Client: The target is a nucleotidyltransferase domain-containing protein from Eubacteriales, possibly just one domain of it, and the binder is a 90-residue minibinder.

Target sequence: MVDCDIKYTLLNHKNYIECVYEFCKDNRFSMILKGSLAKGTATKYSDIDLIILGEINDTKINEIITLYGNPVMTNFTEKPKGILILVYQDGISIDLDIRDTITQEDLVNSKVLLKYNTNFIITNNIIRKQIISNYIPNRPIWYKTLRLLHKGIIKYLSNKTDSAYDFLSEIKENLKVLKIYNLNFDNNFETDIQCIFEELCKKFNLNTQIKILFNNLFKEF

Starting binder: SPRYRALARVTQRIYDGDADRDESIDALASALRAFGLSEEADRIASLLRGKDFERAHDVYQRIYERSRSDRYVANHALNAIEVLKYRDEQ

What does the site look like?

Consultant: The target offers helical surfaces from Asn15 to Asp26, at Glu63 and Thr66, and from Thr208 to Asn215. Loops supply Leu67 through Asn70, Gln89 and Asn207. The binder meets them mainly with helices 1 and 5. All the structures and outcomes we discuss are model predictions, untested by experiment.

Client: The starting binder is the current lead, then. What does Asn75Ser do?

Consultant: Asn75, on binder helix 5, hydrogen-bonds to the backbone of target Leu67 and rests against target Tyr68. The change is computed to be strongly unfavorable, leaving no reliable placement for the binder. Serine is probably too short to make the same bond. Asn75 stays.

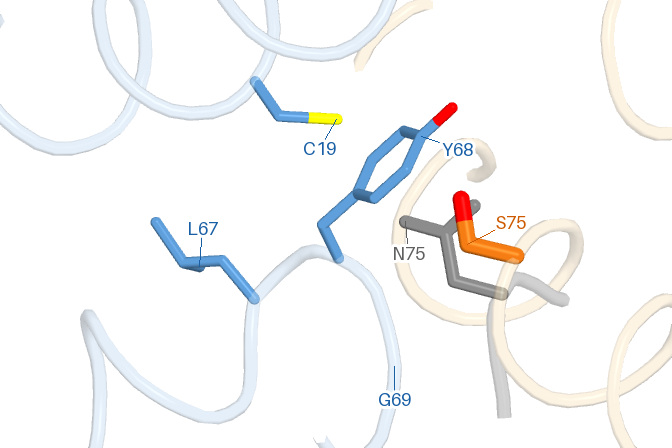
Asn75Ser near target Leu67, Tyr68 and Gly69, with the old side chain gray, the new one orange and target residues blue. Each close-up shows one of several predicted models, with close polar atoms joined by dashes; the text follows the consensus of the predictions, so the two can differ.

Client: What about Tyr72Met/Glu82Phe, both on helix 5?

Consultant: Tyr72 lies against target Leu67, while Glu82 only grazes target Gln89 and Ile212. Together they are computed to be very unfavorable, and the complex becomes too uncertain to read. Losing one aromatic ring or adding the other could be responsible. Neither change is kept.

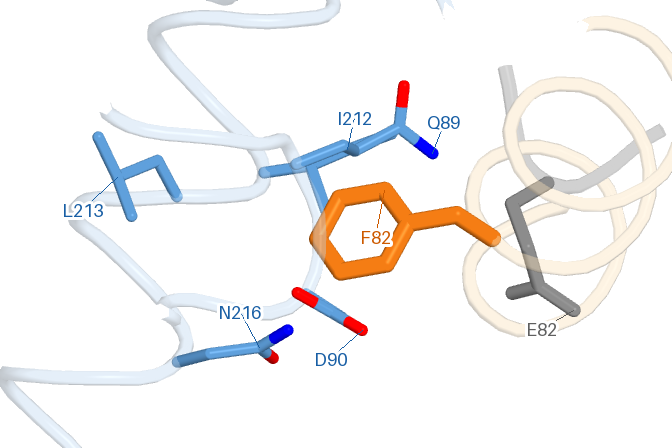
Glu82Phe near target Gln89, Asp90 and Ile212, with the variant superimposed on the earlier design's pose.

Client: And Asn79Ile?

Consultant: Asn79, also on helix 5, sits against target Gln89 and bonds to it through the binder's backbone. Isoleucine is computed to be highly unfavorable, with no dependable binding mode. A branched, nonpolar side chain may suit this polar patch poorly, and the current lead stands.

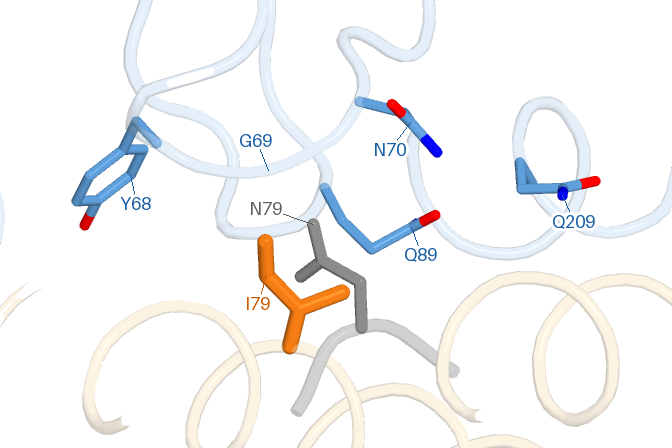
Asn79Ile beside target Gly69, Asn70, Gln89 and Gln209.

Client: The next step is Tyr4Arg, on helix 1.

Consultant: Tyr4 has no consistent contact with the target. This change is computed to be favorable and enters the current lead. Arg4 merely brushes target Leu67, while the backbone of binder Ser1 gains a hydrogen bond to target Glu63. A positive charge near that glutamate may help, though no salt bridge appears.

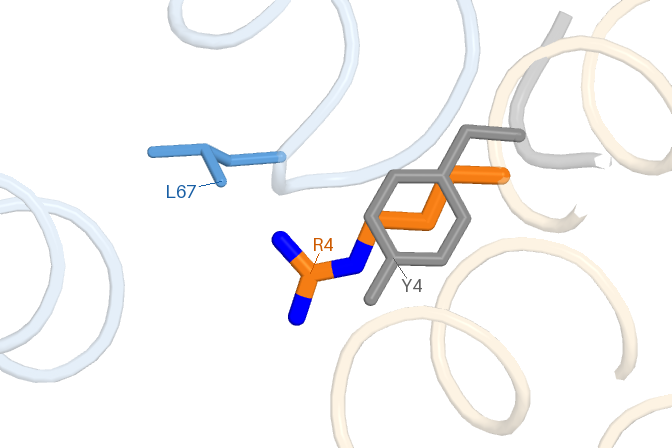
Tyr4Arg with target Leu67.

Client: How does Tyr15Gln/His76Thr fare?

Consultant: Binder Tyr15, on helix 1, leans on target Asn70 and Gln209 and shares a backbone-to-backbone hydrogen bond with target Thr208. His76, on helix 5, bonds to the backbone of target Thr66 and covers target Gly69 and Asn70. The pair is computed to be severely unfavorable and is dropped. No trustworthy arrangement emerges, and since both changes disturb the surroundings of target Asn70, either could be the cause.

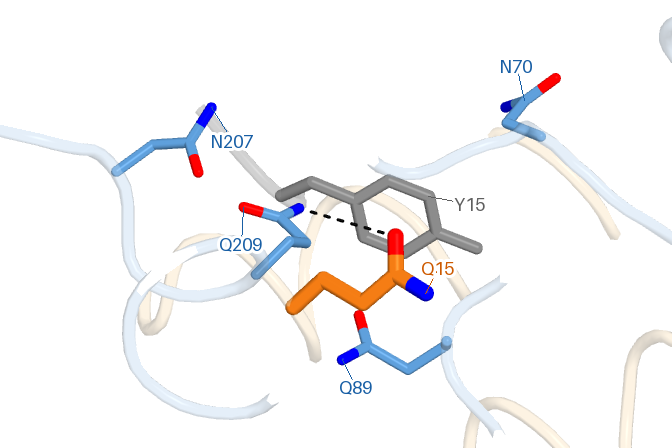
Tyr15Gln among target Asn70, Gln89, Asn207 and Gln209.

Client: Then comes Tyr72Met/Glu82Thr.

Consultant: In the current lead, Tyr72 touches target Thr66 and Leu67 and hydrogen-bonds to the threonine. Glu82 remains at the fringe of target Gln89 and Ile212. The combination is computed to be favorable, so both changes carry forward. Met72 contacts the same residues without the hydrogen bond, Thr82 stays peripheral, and binder Arg71 now meets target Cys19. Flexible, nonpolar methionine plausibly suits the leucine, but the credit cannot be divided. Phe82 becomes the likelier culprit in the earlier pairing, although that design also lacks Arg4.

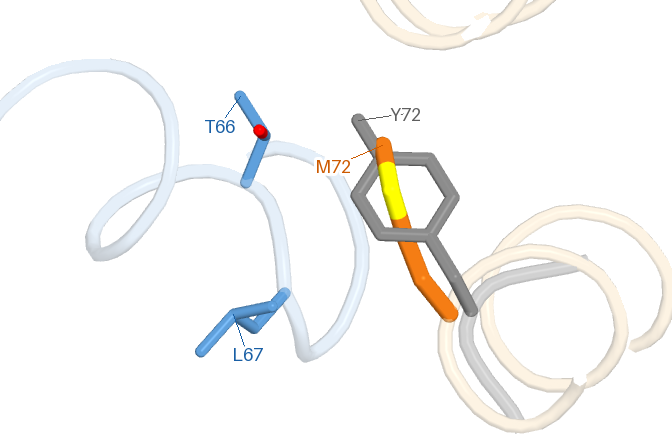
Tyr72Met next to target Thr66 and Leu67.

Client: What happens with Ala8Val/Tyr15Ala on helix 1?

Consultant: Ala8 touches target Thr66, and its backbone bonds to target Asn70. Tyr15 still contacts target Asn70, Thr208 and Gln209. This step is computed to be favorable and gives the new current lead. Val8 keeps the alanine's contacts, while Ala15 retains the backbone bond to Thr208 and the contact with Gln209.

Binder Arg4 now lies along target Glu63, bonding to its backbone and to target Thr66. Binder Ser1 and Gln12 lose their hydrogen bonds, and Met72 leaves Thr66. Helix 1 may settle differently with more bulk at 8 and less at 15, but neither change is isolated.

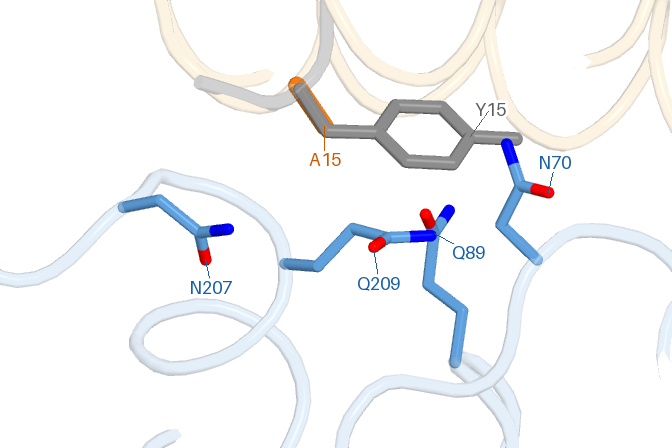
Tyr15Ala near target Asn70, Gln89, Asn207 and Gln209.

Client: How about Asn79Tyr?

Consultant: Asn79 still has its side against target Gln89 and its backbone bonded to it. Tyrosine is computed to be unfavorable and is not adopted. It reaches target Gly69, Asn70 and Gln209, hydrogen-bonding to the last, but abandons Gln89, which binder Thr82 now touches. The new contacts apparently fail to repay that loss, or the ring is too bulky.

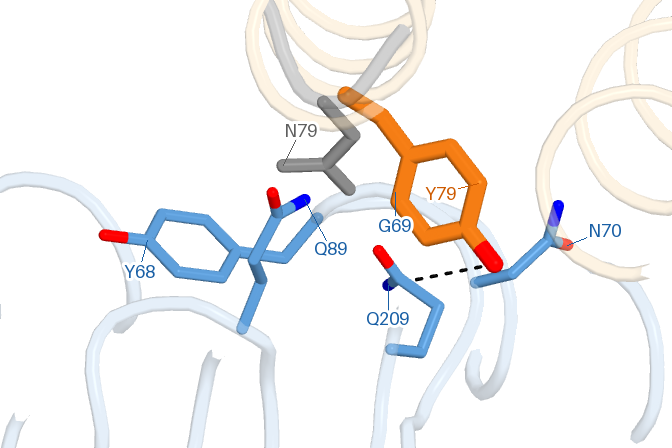
Asn79Tyr amid target Gly69, Asn70, Gln89 and Gln209.

Client: And Arg68Leu/Asn79Ser?

Consultant: Binder Arg68, on helix 5, rests on target Glu22 and forms salt bridges with it and target Asp26. Asn79 engages target Gln89. The result is computed to be neutral, so the current lead remains. Leu68 still touches Glu22, and Ser79 keeps the backbone bond to Gln89 while adding one from its hydroxyl. Binder Gln12 meets target Asn70, but Arg4 loses its hold on target Glu63 and Thr66. Gains and losses may cancel.

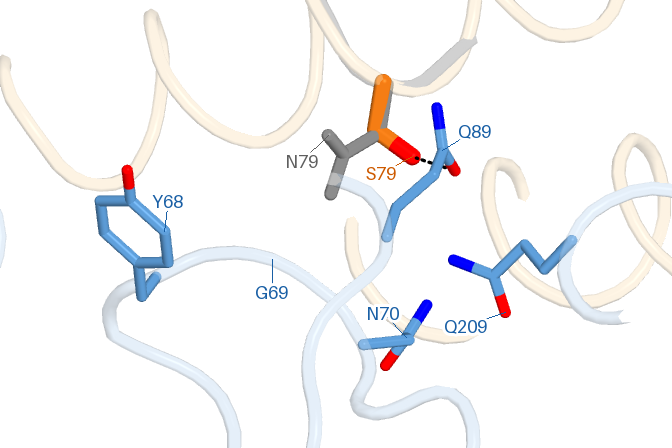
Asn79Ser with target Gly69, Asn70, Gln89 and Gln209.

Client: What do the predictions say of Arg71Glu/Val83Lys?

Consultant: Both are on helix 5, Arg71 against target Cys19 and Val83 against target Thr208. They are computed to be strongly unfavorable together, with no credible docking, and are discarded. Glu71 could be repelled by target Glu18 and Glu22, or Lys83 could put a charge where a compact nonpolar group fits.

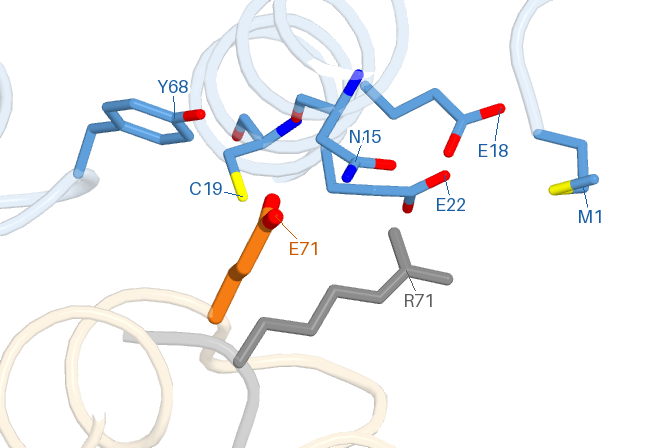
Arg71Glu near target Glu18, Cys19 and Glu22, with the variant overlaid on the earlier design's pose.

Client: Next is Ala15Met/Asn79Gln.

Consultant: Ala15 has its backbone bond to target Thr208 and touches target Gln209, while Asn79 faces target Gln89. Lengthening both is computed to make little difference, and neither is retained. Met15 adds contact with target Asn70. Gln79 still touches Gln89, without the backbone bond, and reaches target Gly69 while bonding to Gln209 and the Asn70 backbone. Binder Thr11 loses its hydrogen bond to Asn70, and His76 its contact there, so the interactions seem mostly redistributed.

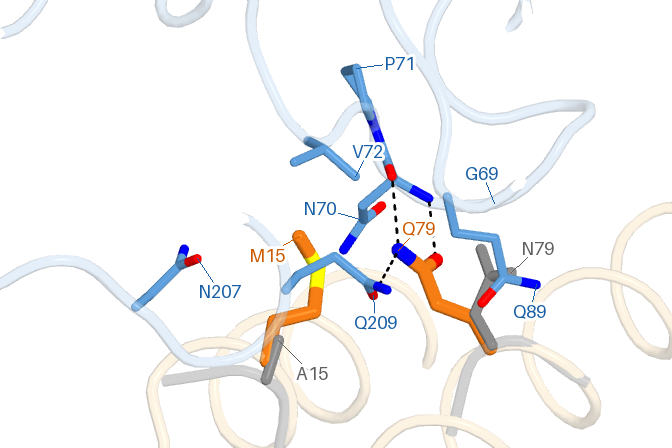
Asn79Gln and Ala15Met around target Asn70, Gln89 and Gln209.

Client: And Ala15Phe/Asn79Asp at those same positions?

Consultant: The starting contacts are again Ala15 with target Thr208 and Gln209, and Asn79 with target Gln89. This pair is computed to be markedly unfavorable, and the binder has no convincing position. Earlier leads accommodate tyrosine at 15, so ring size alone is a weak explanation. A poorly compensated charge at 79 is plausible but unproven. The current lead holds.

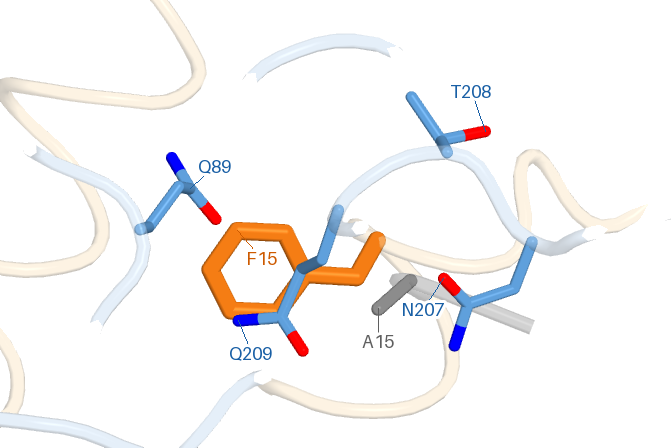
Ala15Phe near target Asn207, Thr208 and Gln209, with the variant placed on the earlier design's pose.

Client: What does Arg68Glu do by itself?

Consultant: It reverses the charge that pairs with target Glu22 and Asp26. The effect is computed to be roughly neutral, and Arg68 stays. Glu68 still lies against Glu22 despite their like charges. Together with the leucine variant, this suggests the salt bridges contribute little, perhaps because water screens them.

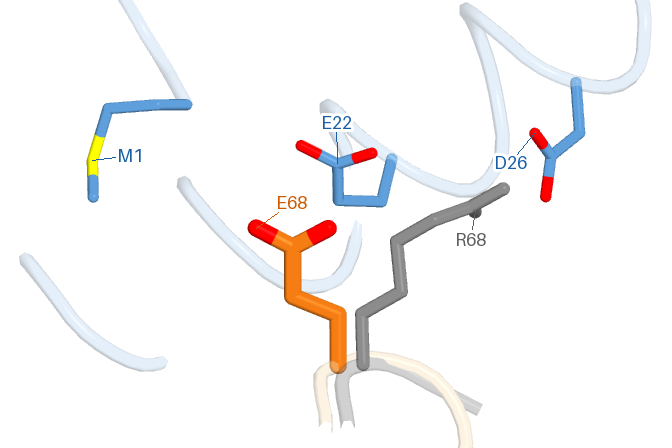
Arg68Glu beside target Glu22 and Asp26.

Client: Where does Gln12Asn/His76Leu lead?

Consultant: Gln12, on helix 1, only skims target Asn70, Asn207 and Gln209. His76 bonds to the backbone of target Thr66 and lies over target Gly69 and Asn70. The step is computed to be unfavorable and is set aside. Asn12 gains a hydrogen bond to Asn70, but Leu76 retains only Gly69. Binder Arg4, Thr11 and Asn79 lose their bonds to target Glu63, Asn70 and Gln89, respectively, although Asn79 finds the Asn70 backbone. Leucine's inability to replace the histidine's bond is a plausible cause, though Asn12 may contribute.

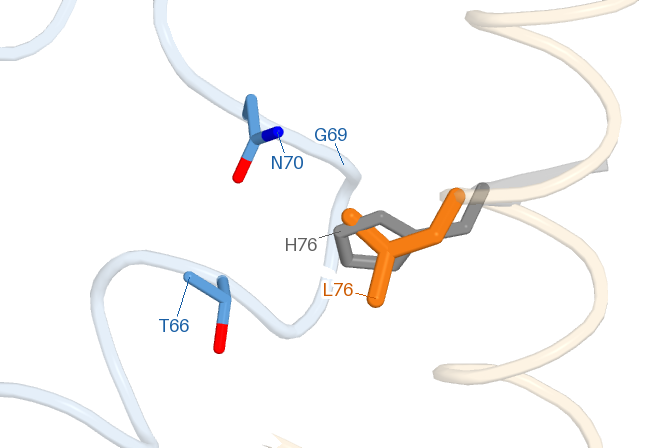
His76Leu against target Thr66, Gly69 and Asn70.

Client: What of Gln12Met/Tyr64Phe?

Consultant: Gln12 is marginal, as before, and Tyr64, on helix 4, lightly touches target Asn15 and Cys19. Making both less polar is computed to be unfavorable, so neither goes forward. Phe64 sits more firmly on those residues, and Met12 hardly reaches target Asn70. Meanwhile binder Asn79 leaves target Gln89 for the Asn70 backbone. That shift may be the cost, but the contacts do not show which change drives it.

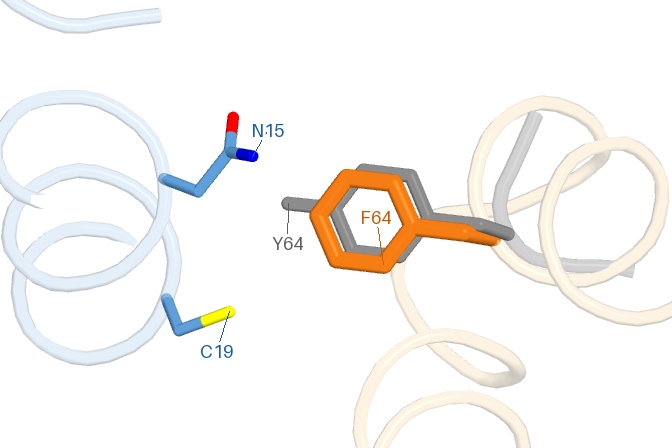
Tyr64Phe with target Asn15 and Cys19.

Client: And Ala15Ser alone?

Consultant: Ala15 bonds backbone to backbone with target Thr208 and touches target Gln209. Serine is computed to be about equivalent, leaving the current lead in place. It preserves both interactions and adds further hydrogen bonding to Thr208. The backbone link probably matters more here than the side chain.

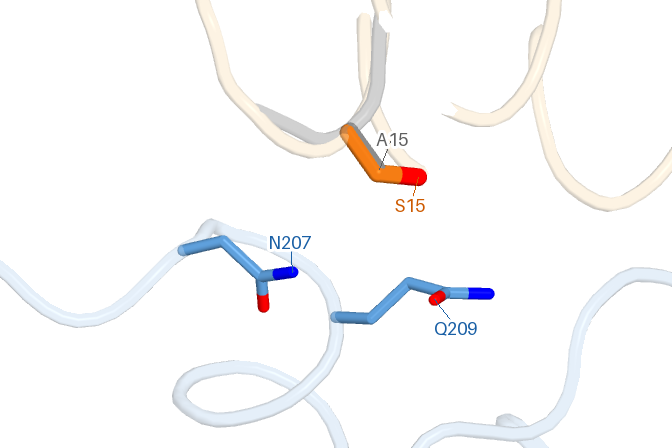
Ala15Ser near target Asn207 and Gln209.

Client: How does Arg71Lys/Met72Arg turn out?

Consultant: Arg71 rests on target Cys19, and Met72 on target Leu67. The pair is computed to be heavily unfavorable, with no well-defined complex, and is not kept. Arg72 would bring a charge to a surface that accepts tyrosine and methionine, while Lys71 might lose the arginine's fit. The two effects cannot be separated.

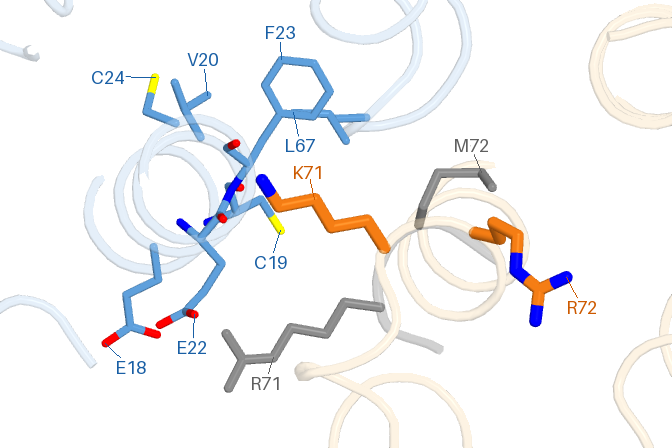
Arg71Lys and Met72Arg near target Cys19, Glu22 and Leu67, with the variant superimposed on the earlier design's pose.

Client: Which design is best overall?

Consultant: The one carrying Tyr4Arg/Ala8Val/Tyr15Ala/Tyr72Met/Glu82Thr. It is computed to be far more favorable than the start, and its predicted interface is confident.

Final binder: SPRRRALVRVTQRIADGDADRDESIDALASALRAFGLSEEADRIASLLRGKDFERAHDVYQRIYERSRSDRMVANHALNAITVLKYRDEQ

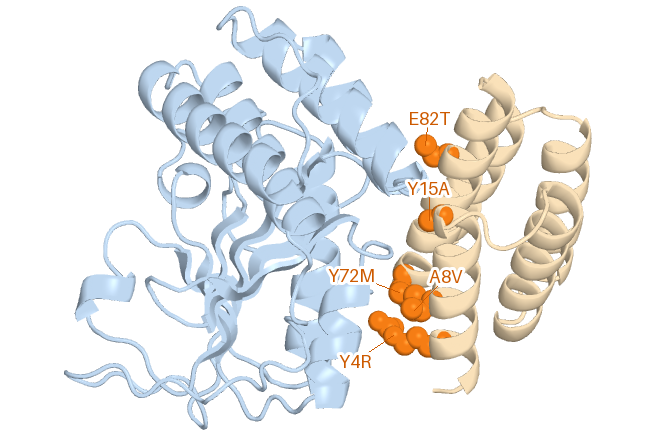
The whole final complex, with the target pale blue, the binder pale orange and side chains that differ from the start as orange spheres.

Client: So what does this target want from a binder?

Consultant: The predictions favor polar side chains along the target's Thr66 to Asn70 stretch and Gln89. Binder Asn75 and His76 bond to exposed target backbone, Thr11 to Asn70, and Asn79 engages Gln89. The clearest evidence is for asparagine at 75 and a polar, uncharged residue of modest size at 79.

They also favor Arg4 near target Glu63 and, as pairs, Val8 with Ala15 and Met72 with Thr82. Position 15 keeps its backbone bond to target Thr208 with several side chains, and 68 tolerates either charge. Binder Arg71 and Val83 cover target Cys19 and Thr208. Asp16 bonds to target Asn207, and Tyr86 lies on the helix from Thr208 to Asn215, though neither is varied.

The predictions argue against serine at 75 and isoleucine or tyrosine at 79. On the weaker evidence of paired changes, they also discourage replacing His76 or Arg71, putting a charge at 72, 79 or 83, or placing phenylalanine at 82.